# Nanobody substitutions against a bacterial low-complexity protein

The target, a bacterial low-complexity protein or one domain of it: MSDLTRKDVIMILATTETARLTGVDLSGLDLSGLNFAGANLIRADLSGTDLTNAYMRHCVLEEADLEGAILVNANFRDANLKGCNLKGAQLQGANLTDANLSGVELDAMQKEQAKGVWLP

The starting nanobody, numbered sequentially along its chain: QVQLVESGGGLVQAGGSLRLSCAASGYIDSNFVFGWYRQAPGKERELVAGIGWDTPGTYYADSVKGRFTISRDNAKNTVYLQMNSLKPEDTAVYYCAALNAADGTKFYWGQGTQVTVSS

Predicted structure:
């Protein structure tokens, strides 16, 4: 469980042009609806995090942990998700158009839930 | 590795002003964000204002917008909170905090400075 609050994250997003959240523990937080566009979340812990309706375009999430995250209607267009862990994540309506999914495993339900999935 | 020392608190009449200072020592780079938090007796600590060390962005809680101004002087490694039009509801211990997001959510906290606003 992260020691940050939702308001702490809002402050970080408001005070930087491109949030630098590499390796940050954001697990279990309610981050729904927030604008992370372009943020660096490489190896961030987003396990169990609520990202419903989050704007994640162009984020770099290489090797991030999204296990059990709620990604309902999140916009990951053009995001780099290479090698991230999506086990158990909820992807209903999530937009993965043009996202880099190299090394990402999705089960059959997740593939049906998400938009724009292009599997190699 | 980063140490923060707050100063400038005190007793002030409602409608008055105070300026808090947060002197930082240790290594500070462009990944740091500084925040002022406050905690009144029996209440949860709340974020009041924030500023990036190397960027122009600021954040204010709705309860202080228009009355409080956060600023920084990088040459002095100091962050300020100018508090105007103070209300009794602003009475709290005020803490300076620094967060280096690139360092895996490490928070650094000062010891706090008391602000008391009398009616």
């Amino acid at each position: 469980m992260s020691d940050l609050t939702r308001k702490d994250v809002i402050m970080i997003l408001a005070t930087t042009e491109t949030a630098r959240l590499t390796g940050v523990d954001l697990s279990g937080l309610d981050l729904s609806g927030l604008n992370f566009a372009g943020a660096n979340l490489i190896r961030a812990d987003l396990s169990g995090t609520d990202l419903t309706n989050a704007y994640m375009r162009h984020c770099v999430l290489e090797e991030a942990d999204l296990e059990g995250a709620i990604l309902v209607n999140a916009n990951f267009r053009d995001a780099n998700l290479k090698g991230c862990n999506l086990k158990g994540a909820q992807l209903q309506g999530a937009n993965l158009t043009d996202a880099n999914l190299s090394g990402v495993e999705l089960d059959a339900m997740q593939k049906e839930q998400a938009k724009g999935v292009w599997l190699p | 590795q980063v140490q923060l020392v707050e100063s400038g608190g005190g007793l002030v009449q409602a409608g008055g002003s105070l300026r808090l200072s947060c002197a930082a020592s240790g290594y500070i780079d462009s990944n740091f964000v500084f925040g002022w938090y406050r905690q009144a007796p029996g209440k949860e600590r709340e974020l009041v204002a924030g500023i990036g060390w190397d960027t122009p962005g600021t954040y204010y809680a709705d309860s202080v917008k228009g009355r409080f101004t956060i600023s920084r002087d990088n040459a002095k490694n100091t962050v300020y909170l100018q508090m105007n039009s103070l209300k009794p509801e602003d009475t709290a211990v005020y803490y300076c905090a620094a967060l280096n997001a690139a360092d895996g959510t490490k928070f650094y906290w000062g010891q706090g400075t008391q602000v008391t606003v009398s009616s």

All structures and binding outcomes here are predictions from modeled complexes, not measurements.

Step 1. With L to R at position 99, affinity in silico falls far below that of the parent, the best design so far. In the parent, CDR3 residue L99 rests against the target's I12, while the variant has no reliable placement. A charged side chain probably suits this nonpolar spot poorly.

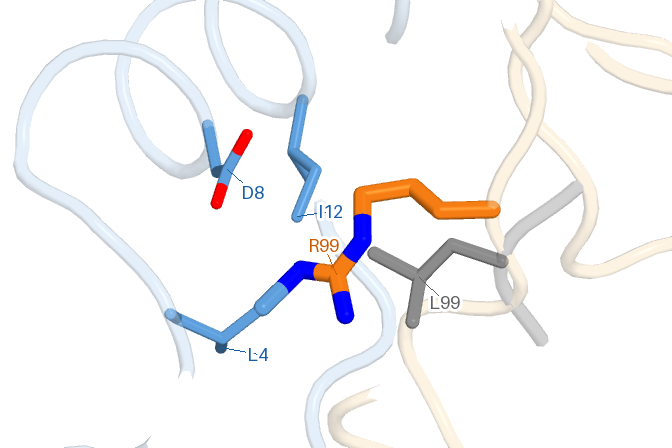
L to R at position 99 near target L4, D8 and I12, with the old side chain gray, the new one orange and target residues blue. In every panel, a dashed line is a polar contact in that particular model; the description keeps to bonds found in a majority of the models.

Step 2. With I to P at position 51, G to W at 57 and Y to H at 59, the binder is predicted to grip far worse. In the parent's CDR2, Y59 covers target I10 and M11, I51 grazes T15, and G57 grazes A14 and T15. The variant cannot be placed confidently. Proline could distort the backbone, tryptophan could crowd the helix, or histidine could offer too little nonpolar surface.

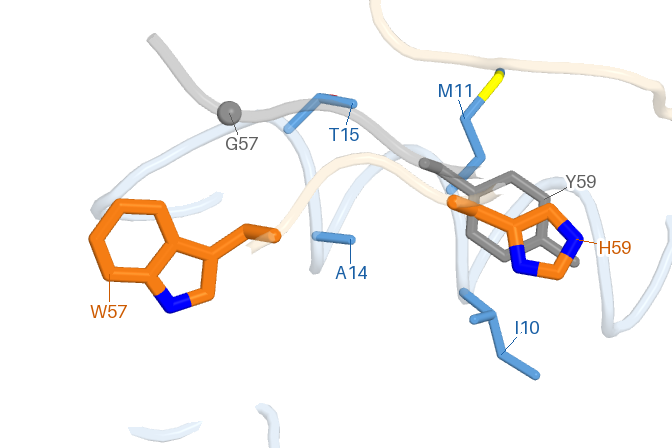
G to W at 57 and Y to H at 59, laid onto the parent's pose beside target I10, M11, A14 and T15.

Step 3. The computed verdict on G to R at position 57, G to L at 104 and T to S at 105 is much weaker binding. R57 stretches along target A14 through E17, and L104 reaches target L4, I12 and V24. However, S105 gives up threonine's contact with L4 and V24, and framework Y37 no longer packs against target D8. Touching more of the target does not guarantee a better fit.

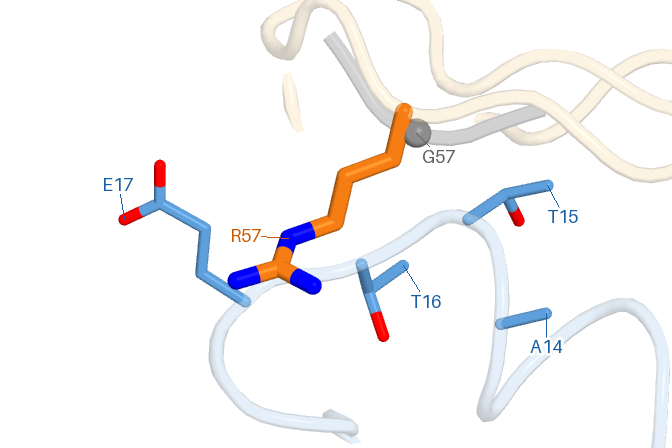
G to R at position 57, with target A14, T15, T16 and E17.

Step 4. The variant with N to D at position 31 and G to K at 57 is predicted to bind about as well as the parent. In CDR1, D31 trades a hydrogen bond to target R20 for a salt bridge. K57 lies against target T15 and hydrogen-bonds to the T16 backbone, while binder A102 gains a backbone bond with R20. The cost of stripping water from charged groups may offset these gains.

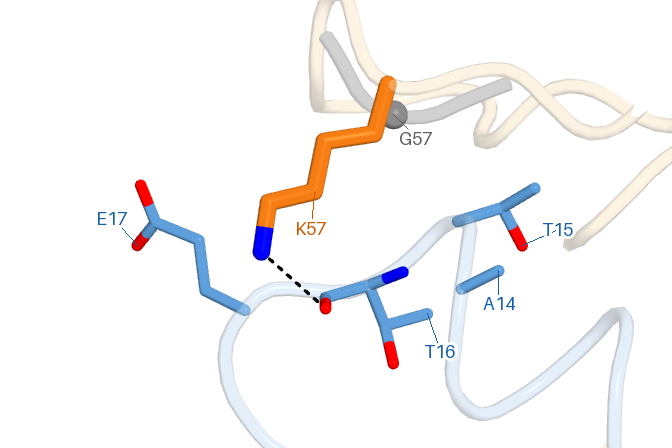
G to K at position 57, with target A14, T15, T16 and E17.

Step 5. Together, G to L at position 104 and T to S at 105 render the binder less potent in the model. L104 again meets target L4, I12 and V24, S105 has no lasting contact, and binder Y37 loses its packing with D8, although binder V33 gains target T15. Leucine may shift how CDR3 sits. The loss is smaller than in step 3, suggesting that R57 adds a penalty in that combination.

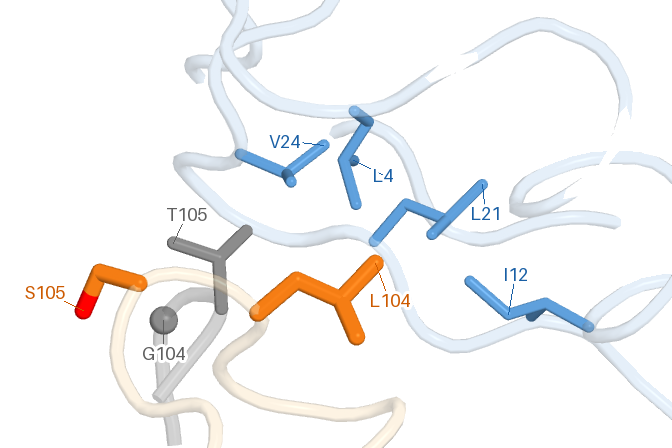
G to L at 104 and T to S at 105, with the parent laid onto the new pose near target L4, I12, L21 and V24.

Step 6. Combining N to D at position 31 with T to D at 55 sharply reduces predicted affinity. The parent's N31 hydrogen-bonds to target R20 and its T55 to the T15 backbone, but the variant finds no dependable pose. Since D31 is tolerated in step 4, suspicion falls on D55, which lacks threonine's hydroxyl donor and brings negative charge near target E17.

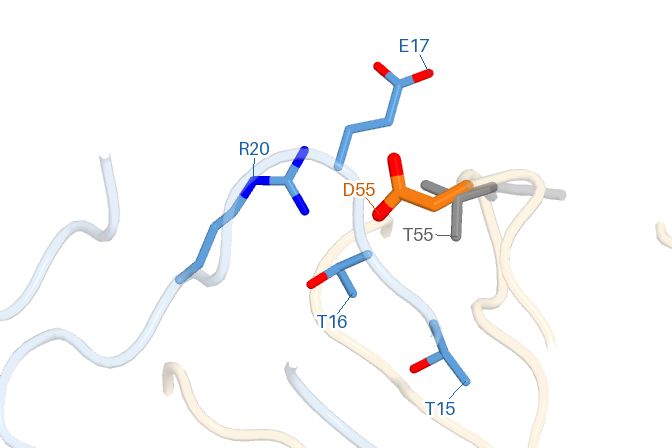
T to D at position 55, with target T15, T16, E17 and R20.

Step 7. With N to Y at position 31, G to I at 35 and Y to L at 59, computed affinity drops steeply. No trustworthy pose emerges. In the parent, N31 bonds to target R20, G35 just reaches M11, and Y59 covers I10 and M11. Crowding at 35 or loss of the ring at 59 is plausible, but the causes cannot be separated.

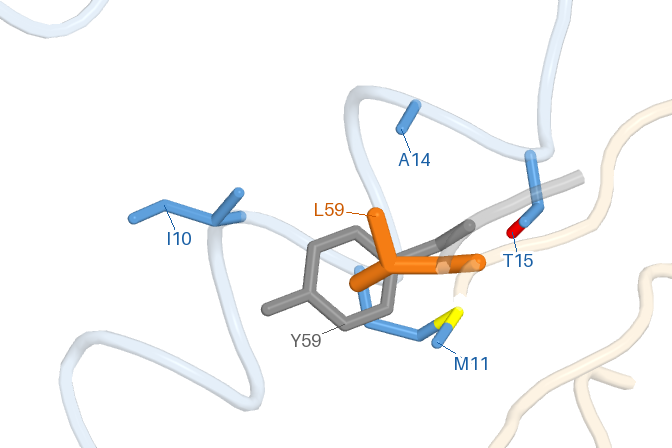
Y to L at position 59, with target I10, M11, A14 and T15.

Step 8. With A to T at position 101 and T to S at 105, the binder is expected to grip better, and both substitutions enter the parent. A101 rests on target R20 and L21, whereas T101 contacts I12 and hydrogen-bonds to the R20 backbone. S105 again loses L4 and V24. Threonine's pairing of methyl and hydroxyl makes 101 the likelier source of the gain, though it is not tested alone.

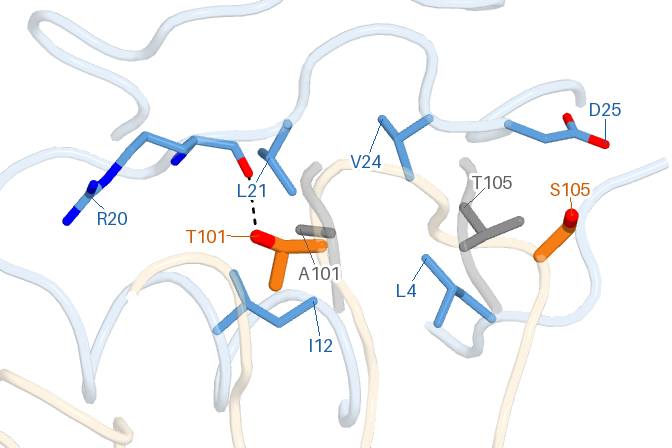
A to T at 101 and T to S at 105, with target L4, I12, R20, L21 and V24.

Step 9. For S to D at position 30 with T to V at 58, the predicted verdict is steady binding, and the parent stays. D30 replaces serine's hydrogen bond to target R20 with a salt bridge, while V58, like threonine, only skims A14 and T15. As in step 4, pairing a charge with R20 brings no evident benefit.

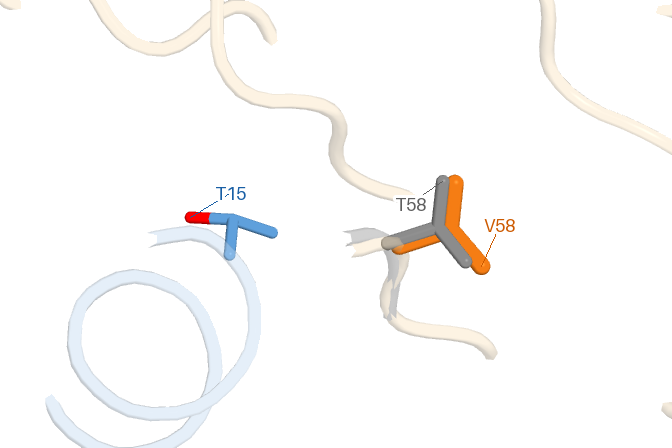
T to V at position 58, beside target T15.

Step 10. The variant with S to G at position 30 is probably as good a binder as the parent, which is kept. Glycine removes the hydrogen bond to target R20 and makes no lasting contact of its own. That bond appears dispensable, perhaps because water readily replaces it.

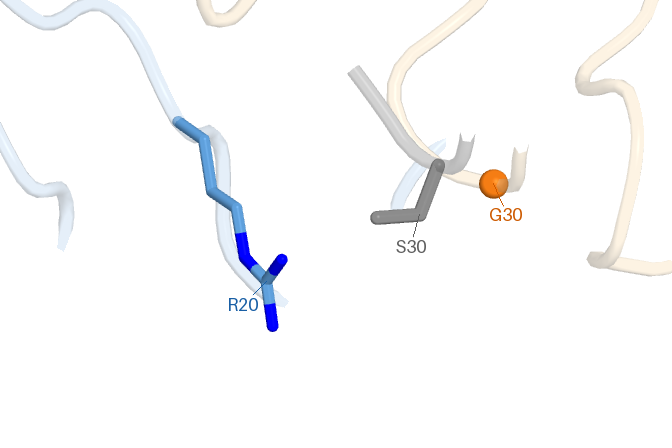
S to G at position 30, beside target R20.

Step 11. Substituting N to D at position 31, G to I at 57 and L to F at 99 leaves the binder far less potent in the model. In the parent, L99 now nestles against target L4 and I12, while N31 and G57 make only glancing contacts. The variant has no reliable placement. A rigid ring at 99 or a branched side chain at 57 may not fit.

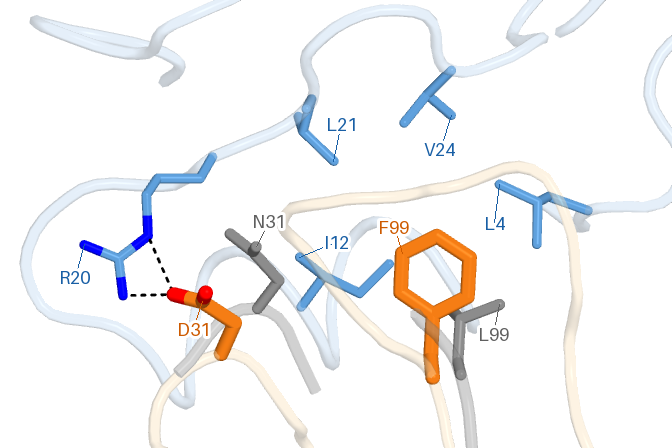
L to F at 99 and N to D at 31, with target L4, I12, R20, L21 and V24.

Step 12. The combination of S to N at position 30, G to N at 57 and A to Y at 102 is computed to be affinity-neutral and is not adopted. N30 loses the bond to target R20, while N57 and Y102 turn faint contacts into packing against T15 and T22, respectively. Both positions evidently have room for larger side chains.

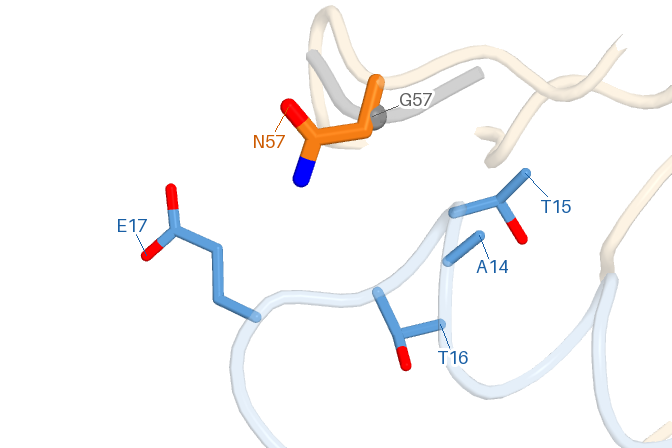
G to N at position 57, with target A14, T15, T16 and E17.

Step 13. With G to N at position 50, G to Y at 57 and Y to N at 59, affinity in silico falls far below the parent's. The model cannot settle on a pose. N59 removes the ring covering target I10, M11 and A14, while the other substitutions add bulk where glycines sit close to T15. Either effect could unseat CDR2.

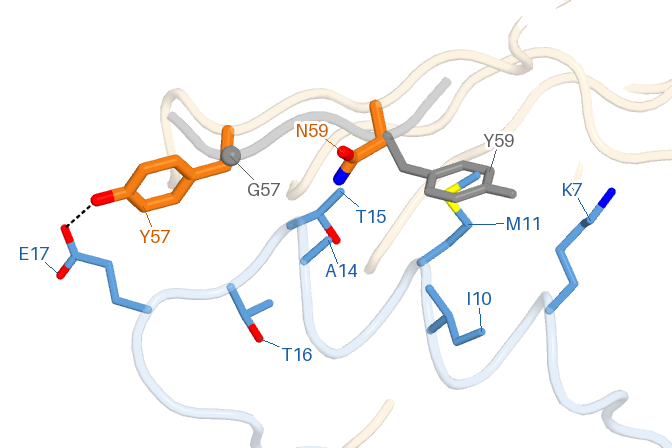
Y to N at 59 and G to Y at 57, with target I10, M11, A14 and T15.

Step 14. With A to V at position 102, the binder is predicted to grip better and becomes the parent. Valine, like alanine, only brushes target R20 and T22, so its own contacts do not explain the gain. Binder S105 now reaches target L4, hinting that the branched residue helps seat CDR3.

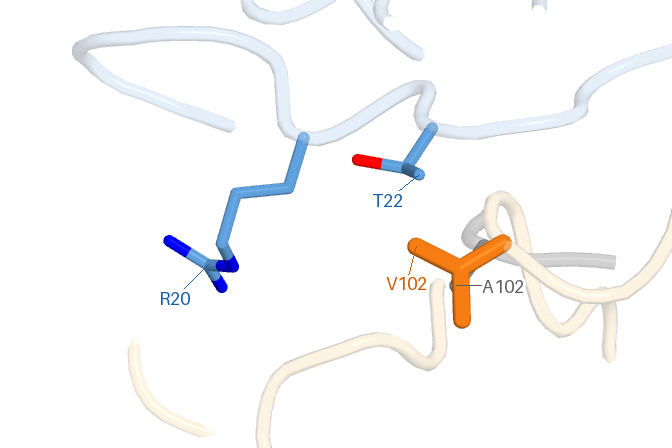
A to V at position 102, with target R20 and T22.

Step 15. The modeled verdict on V to S at position 33 with L to R at 99 is much weaker binding. In the parent, V33 contacts target M11 and L99 contacts L4 and I12; the variant has no credible pose. R99 alone is similarly damaging in step 1, so this says little about S33.

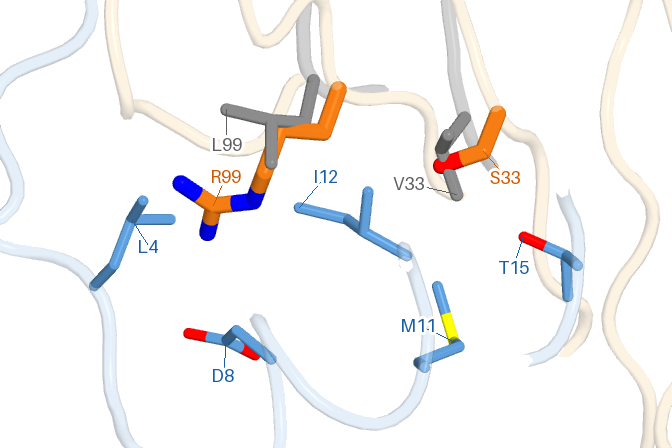
L to R at 99 and V to S at 33, with target L4, D8, M11, I12 and T15.

Step 16. The variant with V to S at position 33, P to G at 56 and G to K at 57 is probably a stronger binder than the parent and replaces it. S33 exchanges packing on target M11 for a hydrogen bond to T15. K57 again lies along T15 and bonds to the T16 backbone, while position 56 stays clear of the target. Binder D103 and G104 also gain backbone hydrogen bonds with target T22. The better polar fit may explain the gain, but no substitution is isolated.

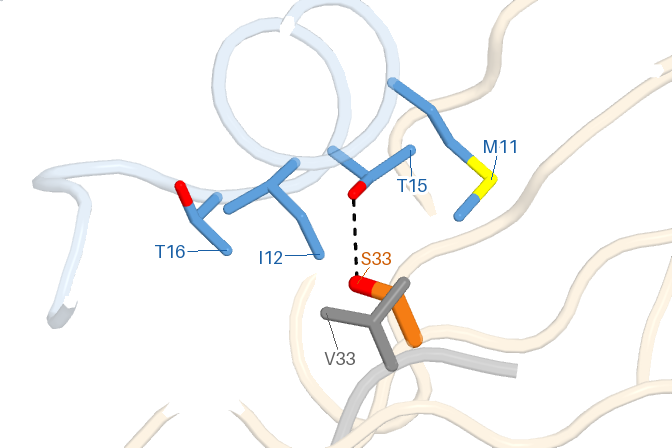
V to S at position 33, with target M11, I12, T15 and T16.

Step 17. Together, T to A at position 101 and F to M at 107 render the binder far less potent by prediction. A101 keeps target L21 but loses I12 and the hydrogen bonds to the R20 and T22 backbones. M107 contacts target D8 in place of L4. Binder D103 also loses its bonds to T22, and Y59 loses M11. New packing of binder N31 on R20 and L99 on M11 apparently cannot compensate.

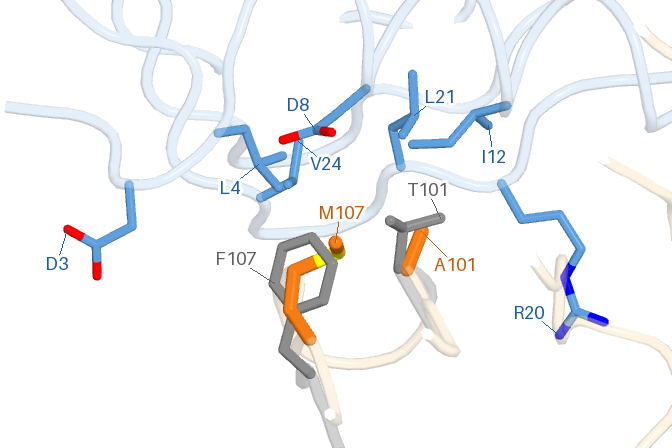
T to A at 101 and F to M at 107, with target L4, D8, I12, R20 and L21.

Step 18. On its own, G to K at position 104 greatly reduces computed affinity. Glycine's backbone bond with target T22 disappears, as does one from binder D103, and lysine merely skims T22, G23 and V24. Together with steps 3 and 5, this suggests that CDR3 needs glycine's small size or backbone freedom here.

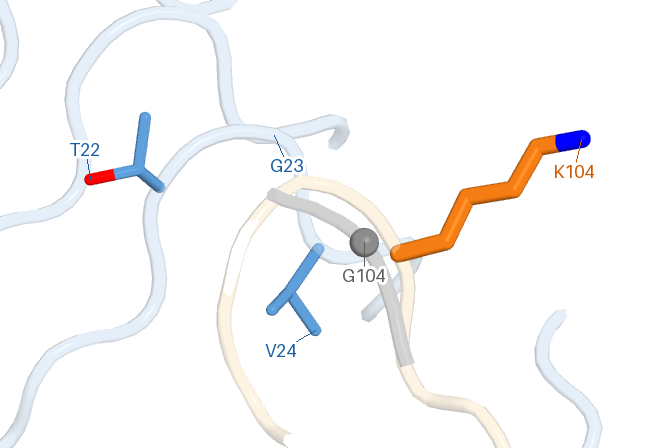
G to K at position 104, with target T22, G23 and V24.

Step 19. With G to Y at position 52, L to F at 99 and D to Q at 103, affinity in silico declines sharply. The variant cannot be placed with confidence. In the parent, G52 sits close to target T15, L99 fits against L4 and I12, and D103 bonds to T22 through its backbone. F99 recurs from step 11, but crowding by Y52 or reshaping of the loop by Q103 could also contribute.

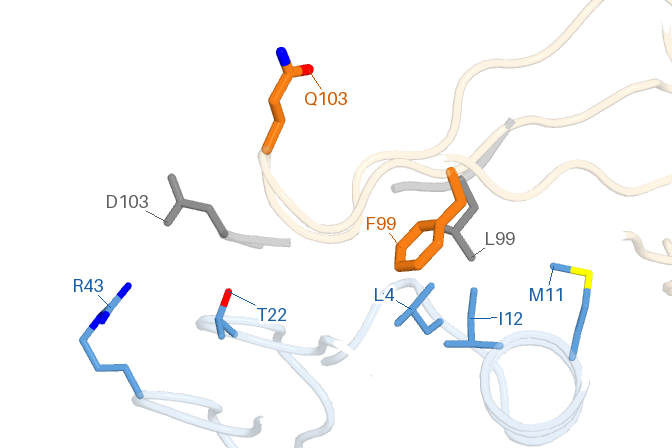
L to F at 99 and D to Q at 103, laid onto the parent's pose near target L4, I12 and T22.

The best design comes from step 16 and carries S33, G56, K57, T101, V102 and S105. It has a confidently modeled interface and is predicted to bind far better than the starting nanobody.

Its sequence: QVQLVESGGGLVQAGGSLRLSCAASGYIDSNFSFGWYRQAPGKERELVAGIGWDTGKTYYADSVKGRFTISRDNAKNTVYLQMNSLKPEDTAVYYCAALNTVDGSKFYWGQGTQVTVSS

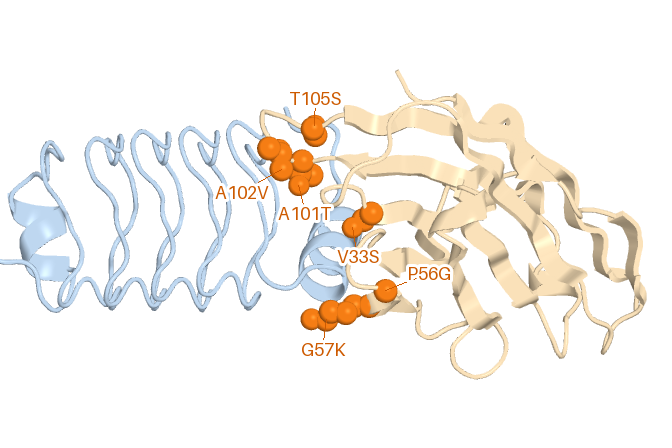
The final complex, with the target pale blue, the binder pale orange and side chains that differ from the start as orange spheres.

The predictions favor a binder that covers the target's helix with nonpolar side chains and hydrogen-bonds to the neighboring loop. Binder L99 and F107 meet target L4, with L99 also on I12. Binder Y59 covers I10, M11 and A14, while framework L47 meets K7 and M11 and Y37 bonds to D8. Around target T15 and T16, the favored set is small hydroxyl residues at 33 and 55 with lysine at 57. In CDR3, it is threonine at 101, valine at 102 and glycine at 104, with the backbones of 101, 103 and 104 bonding to target T22. In the final model, binder S105 also bonds to target D3.

The clearest substitutions to avoid are arginine at 99 and lysine at 104, each strongly unfavorable alone. Evidence from combinations also argues against phenylalanine at 99, leucine at 104, aspartate at 55, replacing Y59, and arginine or bulky hydrophobic residues at 57. Position 30 is permissive, and the variants with salt bridges from 30 or 31 to target R20 show no predicted gain.